The target is an ABM domain-containing protein from Bacillales.

Target sequence: MSQFSLFGKFTVEEENRDLLADILLEAAESMKEQEACEVYIVSVSESEADAVYVYETWRDEEAHQASLSLEVTQKLISRAKPIITGMERIQSLKTLGGKGV

Starting nanobody, numbered sequentially along the chain: QVQLQESGGGLVQTGGSLRLSCKASGRTSDINLMAWSRQAPGKQREFVASIFIKSGRTYYSGSVKGRFTVSRDNAKETVYLQMNDLKPEDSAVYYCAAIRMSDNYWIFDAEYYWGRGTQVTVSS

The two are predicted to dock like this:
Amino acid sequence: MSQFSLFGKFTVEEENRDLLADILLEAAESMKEQEACEVYIVSVSESEADAVYVYETWRDEEAHQASLSLEVTQKLISRAKPIITGMERIQSLKTLGGKGV
Amino acid sequence: QVQLQESGGGLVQTGGSLRLSCKASGRTSDINLMAWSRQAPGKQREFVASIFIKSGRTYYSGSVKGRFTVSRDNAKETVYLQMNDLKPEDSAVYYCAAIRMSDNYWIFDAEYYWGRGTQVTVSS
Repeated sequence: MSQFSLFGKFTVEEENRDLLADILLEAAESMKEQEACEVYIVSVSESEADAVYVYETWRDEEAHQASLSLEVTQKLISRAKPIITGMERIQSLKTLGGKGV
Repeated sequence: QVQLQESGGGLVQTGGSLRLSCKASGRTSDINLMAWSRQAPGKQREFVASIFIKSGRTYYSGSVKGRFTVSRDNAKETVYLQMNDLKPEDSAVYYCAAIRMSDNYWIFDAEYYWGRGTQVTVSS
């Protein structure tokens, strides 16, 4: 059965990039307890001092939406929203399989 | 603006049952996800169950799966939590939440509305 992935980018003031990355990594660690979340990866680019990227894979789209009910997601929102200056969902993907999924 | 009113909490013995209700009022037409969470003294609030209003699909935490059932009555704008085989560790304040999403993929577009909570106490 195919999975639902999304790839997104959050922007911040440069002084807050490490803080946002830390907030997202804390969320990623908590996702280890979430069976419906298969992949949760936080990345930065050397060419963008104001951005943090997240790649997520969920069992399906409704499972991702249902994650909004989780305390980890609500904590992420409350901590990150005040410091982000923008966000972009680069792509939503139907994940067909592969190594690591 | 959404207002949520929980009811149905109380004191019950281990092994007993309770049914919680959450009535939504106000601007509810674009609410697609409703959930139950709970918070015991000294613990963080934790997810219990959720239901998608349009599809009816449900999700449960592992600790309640098989014992609790979330359901909806869209005509009454109400969701329910049927709690069976209650255990002392189920004792908590139970909160209803409604989640408005304008774009299913953007977590920061979500708006959360919370009820005041209803106490469930399970005696041994």

All structures and binding effects described here are computed, not measured.

## Variant 1: L33→R

L33→R, in the binder's CDR1, is expected to hurt badly. The leucine rests against A66 on a target helix, and with arginine the binder can no longer be placed reliably. A long, charged side chain probably suits this small nonpolar patch poorly.

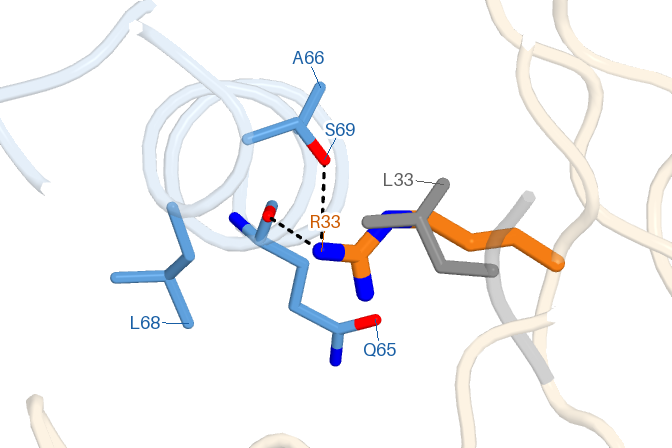
L33→R beside target Q65, A66, L68 and S69, with the old side chain gray, the new one orange and target residues blue. These views use one predicted model apiece and draw its polar contacts as dashes; some don't hold up in repeat predictions, and the text doesn't count them.

## Variant 2: R57→H

R57→H, in CDR2, leaves predicted affinity about the same. Arginine forms salt bridges with target D60 and E62, whereas histidine lies against E62 and hydrogen-bonds to it. Binder Y59 also gains a hydrogen bond to E62, so neutral polar contacts may make up for the lost charge pairing. The starting design stays.

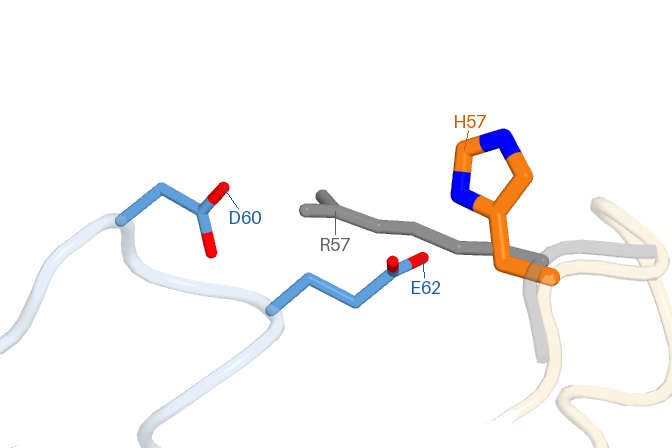
R57→H beside target D60 and E62.

## Variant 3: N104→D

The CDR3 edit N104→D scores about level with the starting design. Both residues only graze target R89, and the new negative charge forms no salt bridge with it.

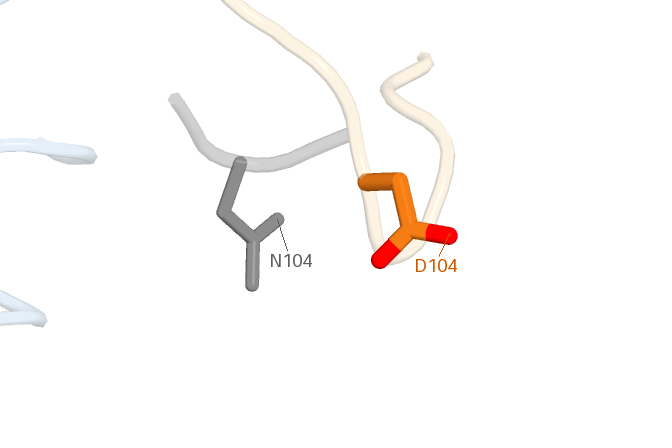
N104→D, with the old binder laid onto the new pose and no target residue close enough to draw.

## Variant 4: Y112→V

With Y112→V in CDR3, predicted affinity is far lower. Tyrosine hydrogen-bonds to the backbone of target L68 and lies against L68, Q74 and I77. The valine variant yields no trustworthy complex, plausibly because valine has neither the reach nor the hydroxyl for that job.

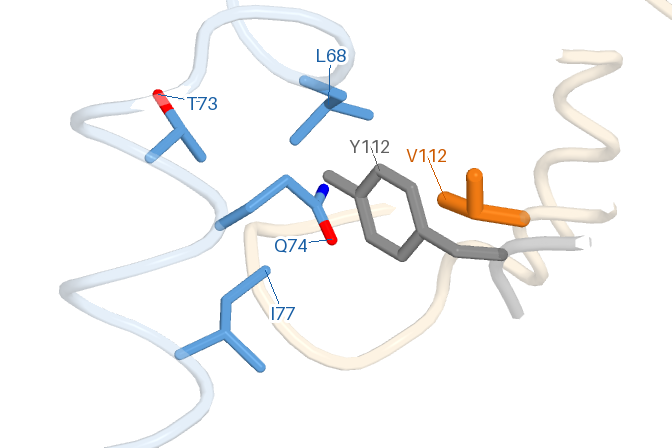
Y112→V beside target L68, T73, Q74 and I77.

## Variant 5: F52→Y

F52→Y, in CDR2, scores below the starting design. Phenylalanine touches target E62, Q65 and A66. Tyrosine keeps E62 and Q65 and adds a hydrogen bond to Q65, but loses A66. The bond may not repay the cost of fitting a larger, more polar group against the helix.

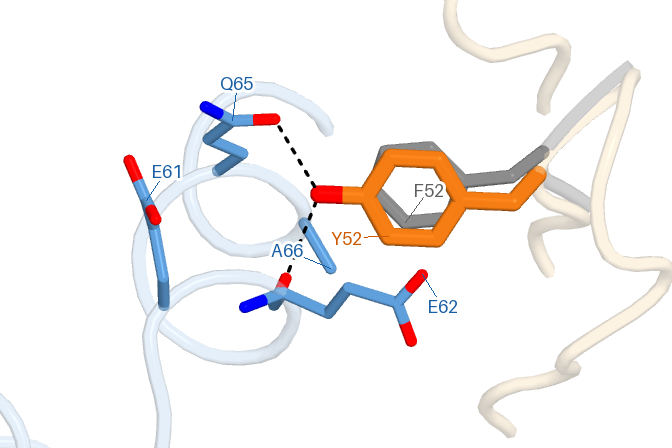
F52→Y beside target E61, E62, Q65 and A66.

## Variant 6: Y112→W

Y112→W is expected to hurt. Tryptophan still meets target L68 and Q74, but gives up I77 and the backbone hydrogen bond. Binder R45 also loses its links to target E71 and Q74, and binder I99 parts from L68. The bulkier ring seems to replace tyrosine only partly while unsettling other contacts.

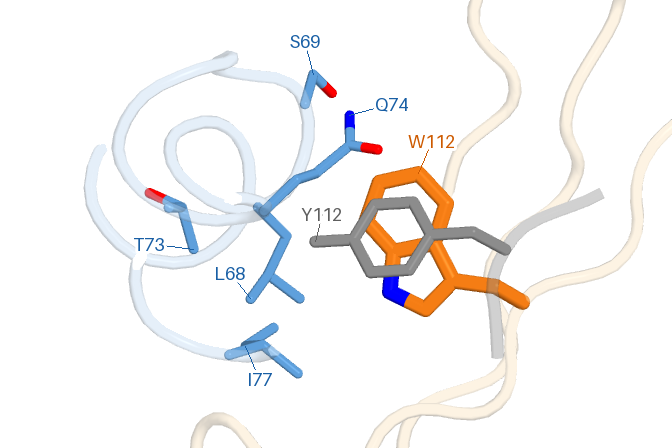
Y112→W beside target L68, S69, T73, Q74 and I77.

## Variant 7: F108→S

After F108→S in CDR3, predicted affinity is lower. Phenylalanine nestles among target F10, I77, A80, K81, I84 and M87, with a backbone hydrogen bond to K81. Serine merely touches K81, probably leaving this largely hydrophobic pocket unfilled.

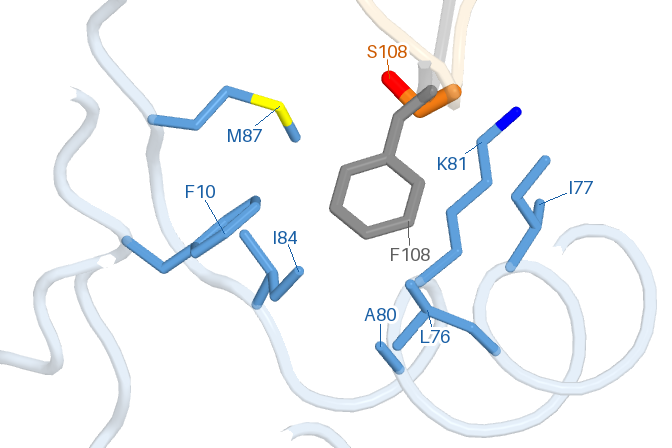
F108→S among target F10, L76, I77, A80, K81, I84 and M87.

## Variant 8: L33→A

L33→A scores far below the starting design. Where leucine sat against target A66, alanine gives no dependable binding mode. Since a small residue and a large charged one both fare badly, the position appears to need leucine's nonpolar bulk, perhaps partly to support the binder's own loops.

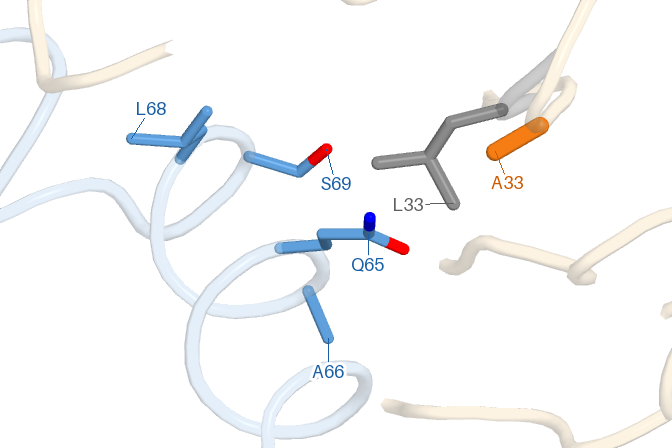
L33→A beside target Q65, A66, L68 and S69.

## Variant 9: Y112→L

Y112→L is expected to hurt severely. The complex becomes too uncertain to read new contacts from. Leucine is longer than valine but still cannot supply tyrosine's hydrogen bond to target L68, which suggests that hydrophobicity alone is not enough here.

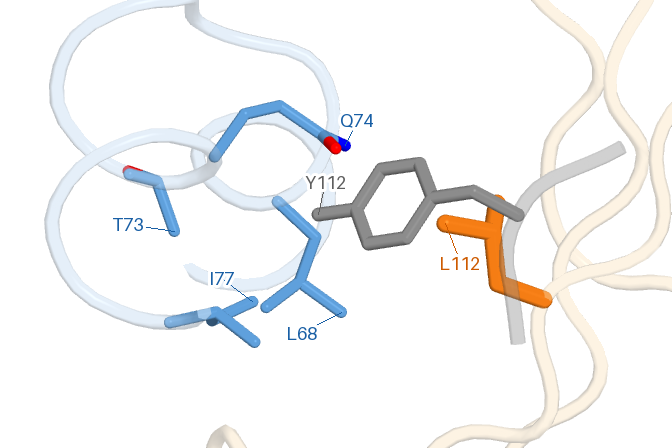
Y112→L beside target L68, T73, Q74 and I77.

## Variant 10: F52→I

F52→I scores above the starting design and becomes the best design so far. Of target E62, Q65 and A66, isoleucine keeps only Q65. Elsewhere, binder L33 reaches target L68, and binder F47 gains a backbone hydrogen bond to target E71. Binder R45 loses its salt bridge to E71, and binder Y105 its backbone bond to target R89.

A smaller nonpolar side chain may let the binder settle more comfortably on the helix, which would also fit the result for tyrosine. Later variants carry I52.

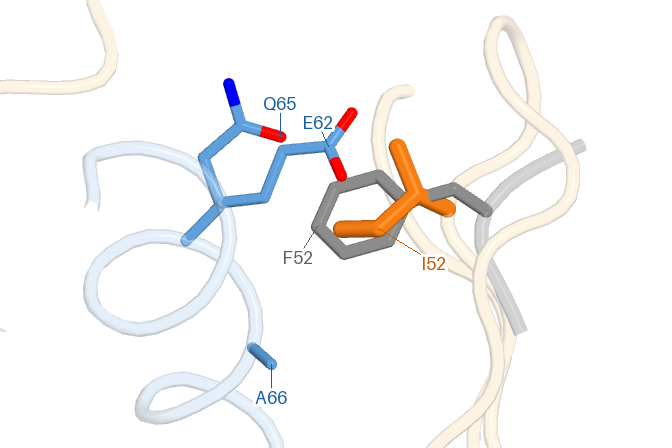
F52→I beside target E62, Q65 and A66.

## Variant 11: R57→K

With R57→K, predicted affinity stays close to that of the best design so far. Lysine keeps the salt bridge to target D60 and still touches E62, though without pairing with its charge. That bridge to E62 looks dispensable, but the edit offers no gain and is not kept.

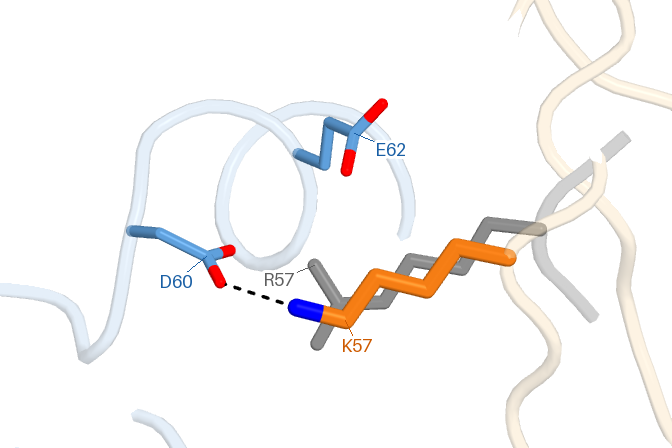
R57→K beside target D60 and E62.

## Variant 12: R57→S

R57→S is expected to make little difference. Serine trades the salt bridges to target D60 and E62 for a hydrogen bond to E62, while binder R45 regains its bridge to target E71. With histidine, lysine and serine all tolerated, a polar contact seems sufficient here. R57 remains.

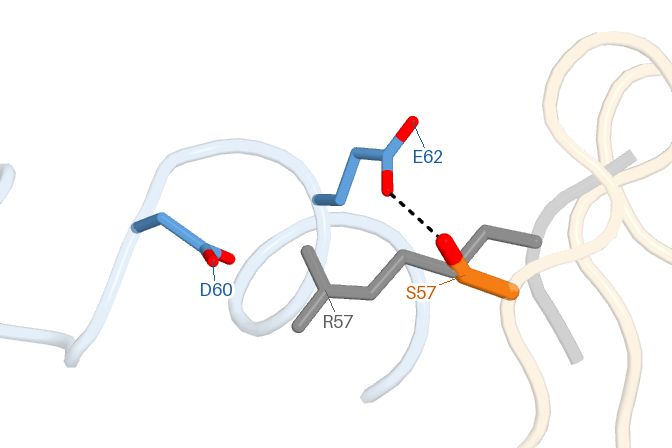
R57→S beside target D60 and E62.

## Variant 13: S50→F

S50→F, in CDR2, scores far below the best design so far. Serine only brushes target A66 and S69, and with phenylalanine no convincing arrangement of the chains emerges. There is probably no room for a ring: a light contact need not mean an empty cavity.

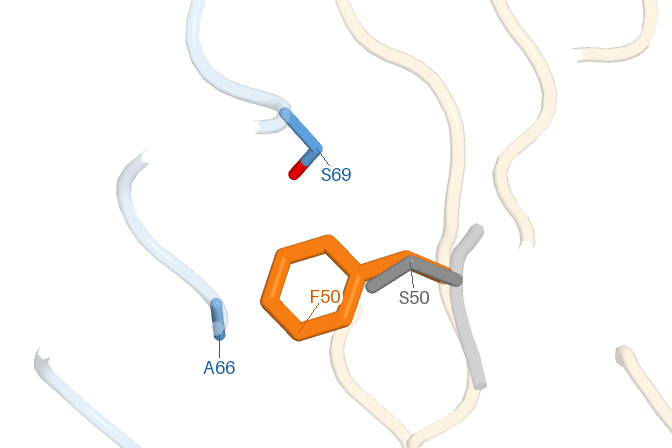
S50→F beside target A66 and S69.

## Variant 14: Y59→T

Y59→T, in CDR2, leaves predicted affinity essentially unchanged and is not carried forward. Tyrosine covers target A63 and A66, whereas threonine hardly reaches A66. Either that packing matters little, or new CDR3 contacts with target K9 and R89 offset its loss.

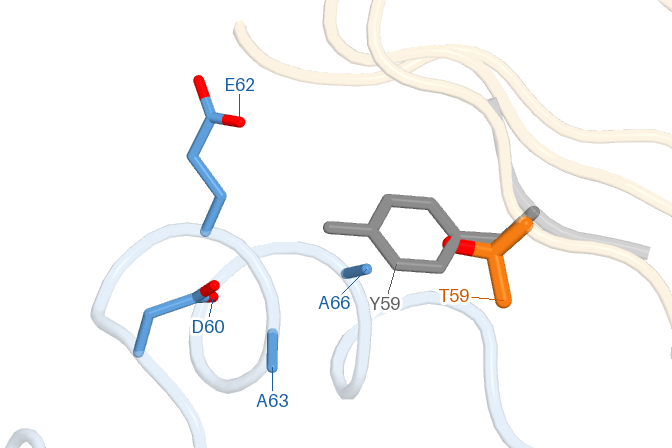
Y59→T beside target D60, E62, A63 and A66.

## Variant 15: M101→Y

M101→Y, in CDR3, scores on a par with the best design so far. Tyrosine preserves methionine's contact with target L68 and also meets Q65, forming a hydrogen bond. Such a bond may only replace one with water, which could explain the lack of gain. M101 stays.

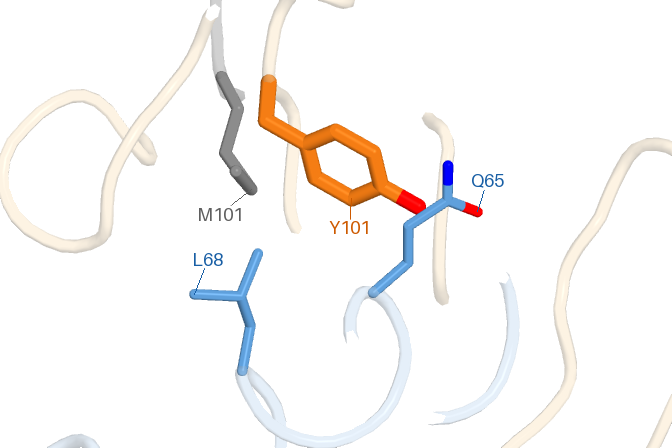
M101→Y beside target Q65 and L68.

## Variant 16: W106→N

With W106→N in CDR3, predicted affinity is far higher. Tryptophan spreads over target G8, F10, E88 and R89, while asparagine touches just M87. Its binder neighbour Y105, however, now lies against target F4 and E61 and hydrogen-bonds to E61. Binder L33 and I107 lose contact with target L68 and T73, respectively.

The large ring may have kept the loop from a more favorable fit, despite its own broad contacts. N106 joins I52 in the best design so far.

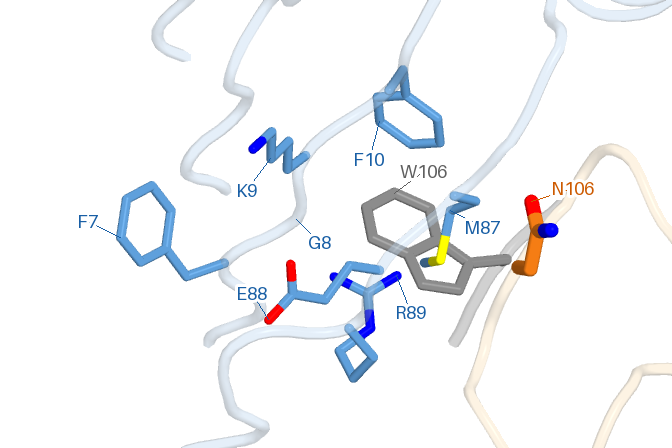
W106→N among target F7, G8, K9, F10, M87, E88 and R89.

## Variant 17: Y112→I

Y112→I is expected to hurt greatly. Isoleucine retains only target Q74, losing I77 and both the packing and the backbone hydrogen bond at L68. Binder R45 recovers its links to target E71 and Q74, evidently without making up the difference. Every aliphatic replacement at 112 costs more than tryptophan does, suggesting that the aromatic ring matters along with the hydroxyl.

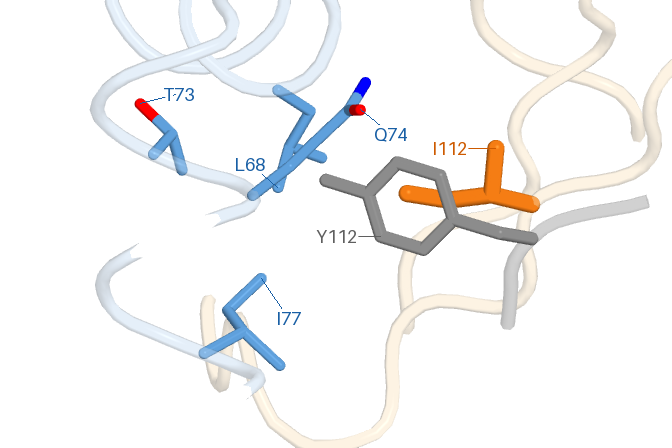
Y112→I beside target L68, T73, Q74 and I77.

## What this target wants

The best design overall is F52→I/W106→N, which scores far above the start and has a confidently predicted interface.

Final sequence: QVQLQESGGGLVQTGGSLRLSCKASGRTSDINLMAWSRQAPGKQREFVASIIIKSGRTYYSGSVKGRFTVSRDNAKETVYLQMNDLKPEDSAVYYCAAIRMSDNYNIFDAEYYWGRGTQVTVSS

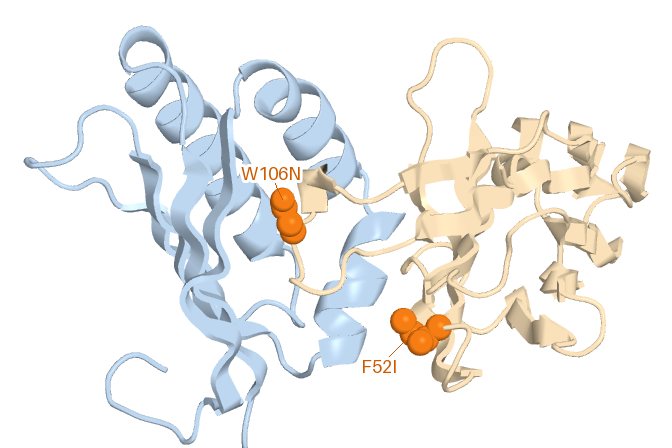
The final complex, with the target pale blue, the binder pale orange and the side chains from F52→I/W106→N as orange spheres.

The predictions favor aromatic anchors in CDR3. Binder Y112 lies across target L68, Q74 and I77 while bonding to the L68 backbone, and binder F108 fills the hydrophobic pocket around target F10, I77 and I84. Against the target helix bearing Q65 and A66, they favor medium-sized nonpolar side chains, with leucine at binder position 33 and isoleucine at 52.

At binder position 106, asparagine is strongly preferred to tryptophan, and in the final model the adjacent Y105 reaches target F4, L6, E61, H64 and S92. Binder position 57 accepts several polar residues, and 59, 101 and 104 each tolerate the replacement tried.

For higher predicted affinity, avoid replacing binder Y112, shrinking F108, shrinking or charging L33, and placing bulky rings at 50, 52 or 106.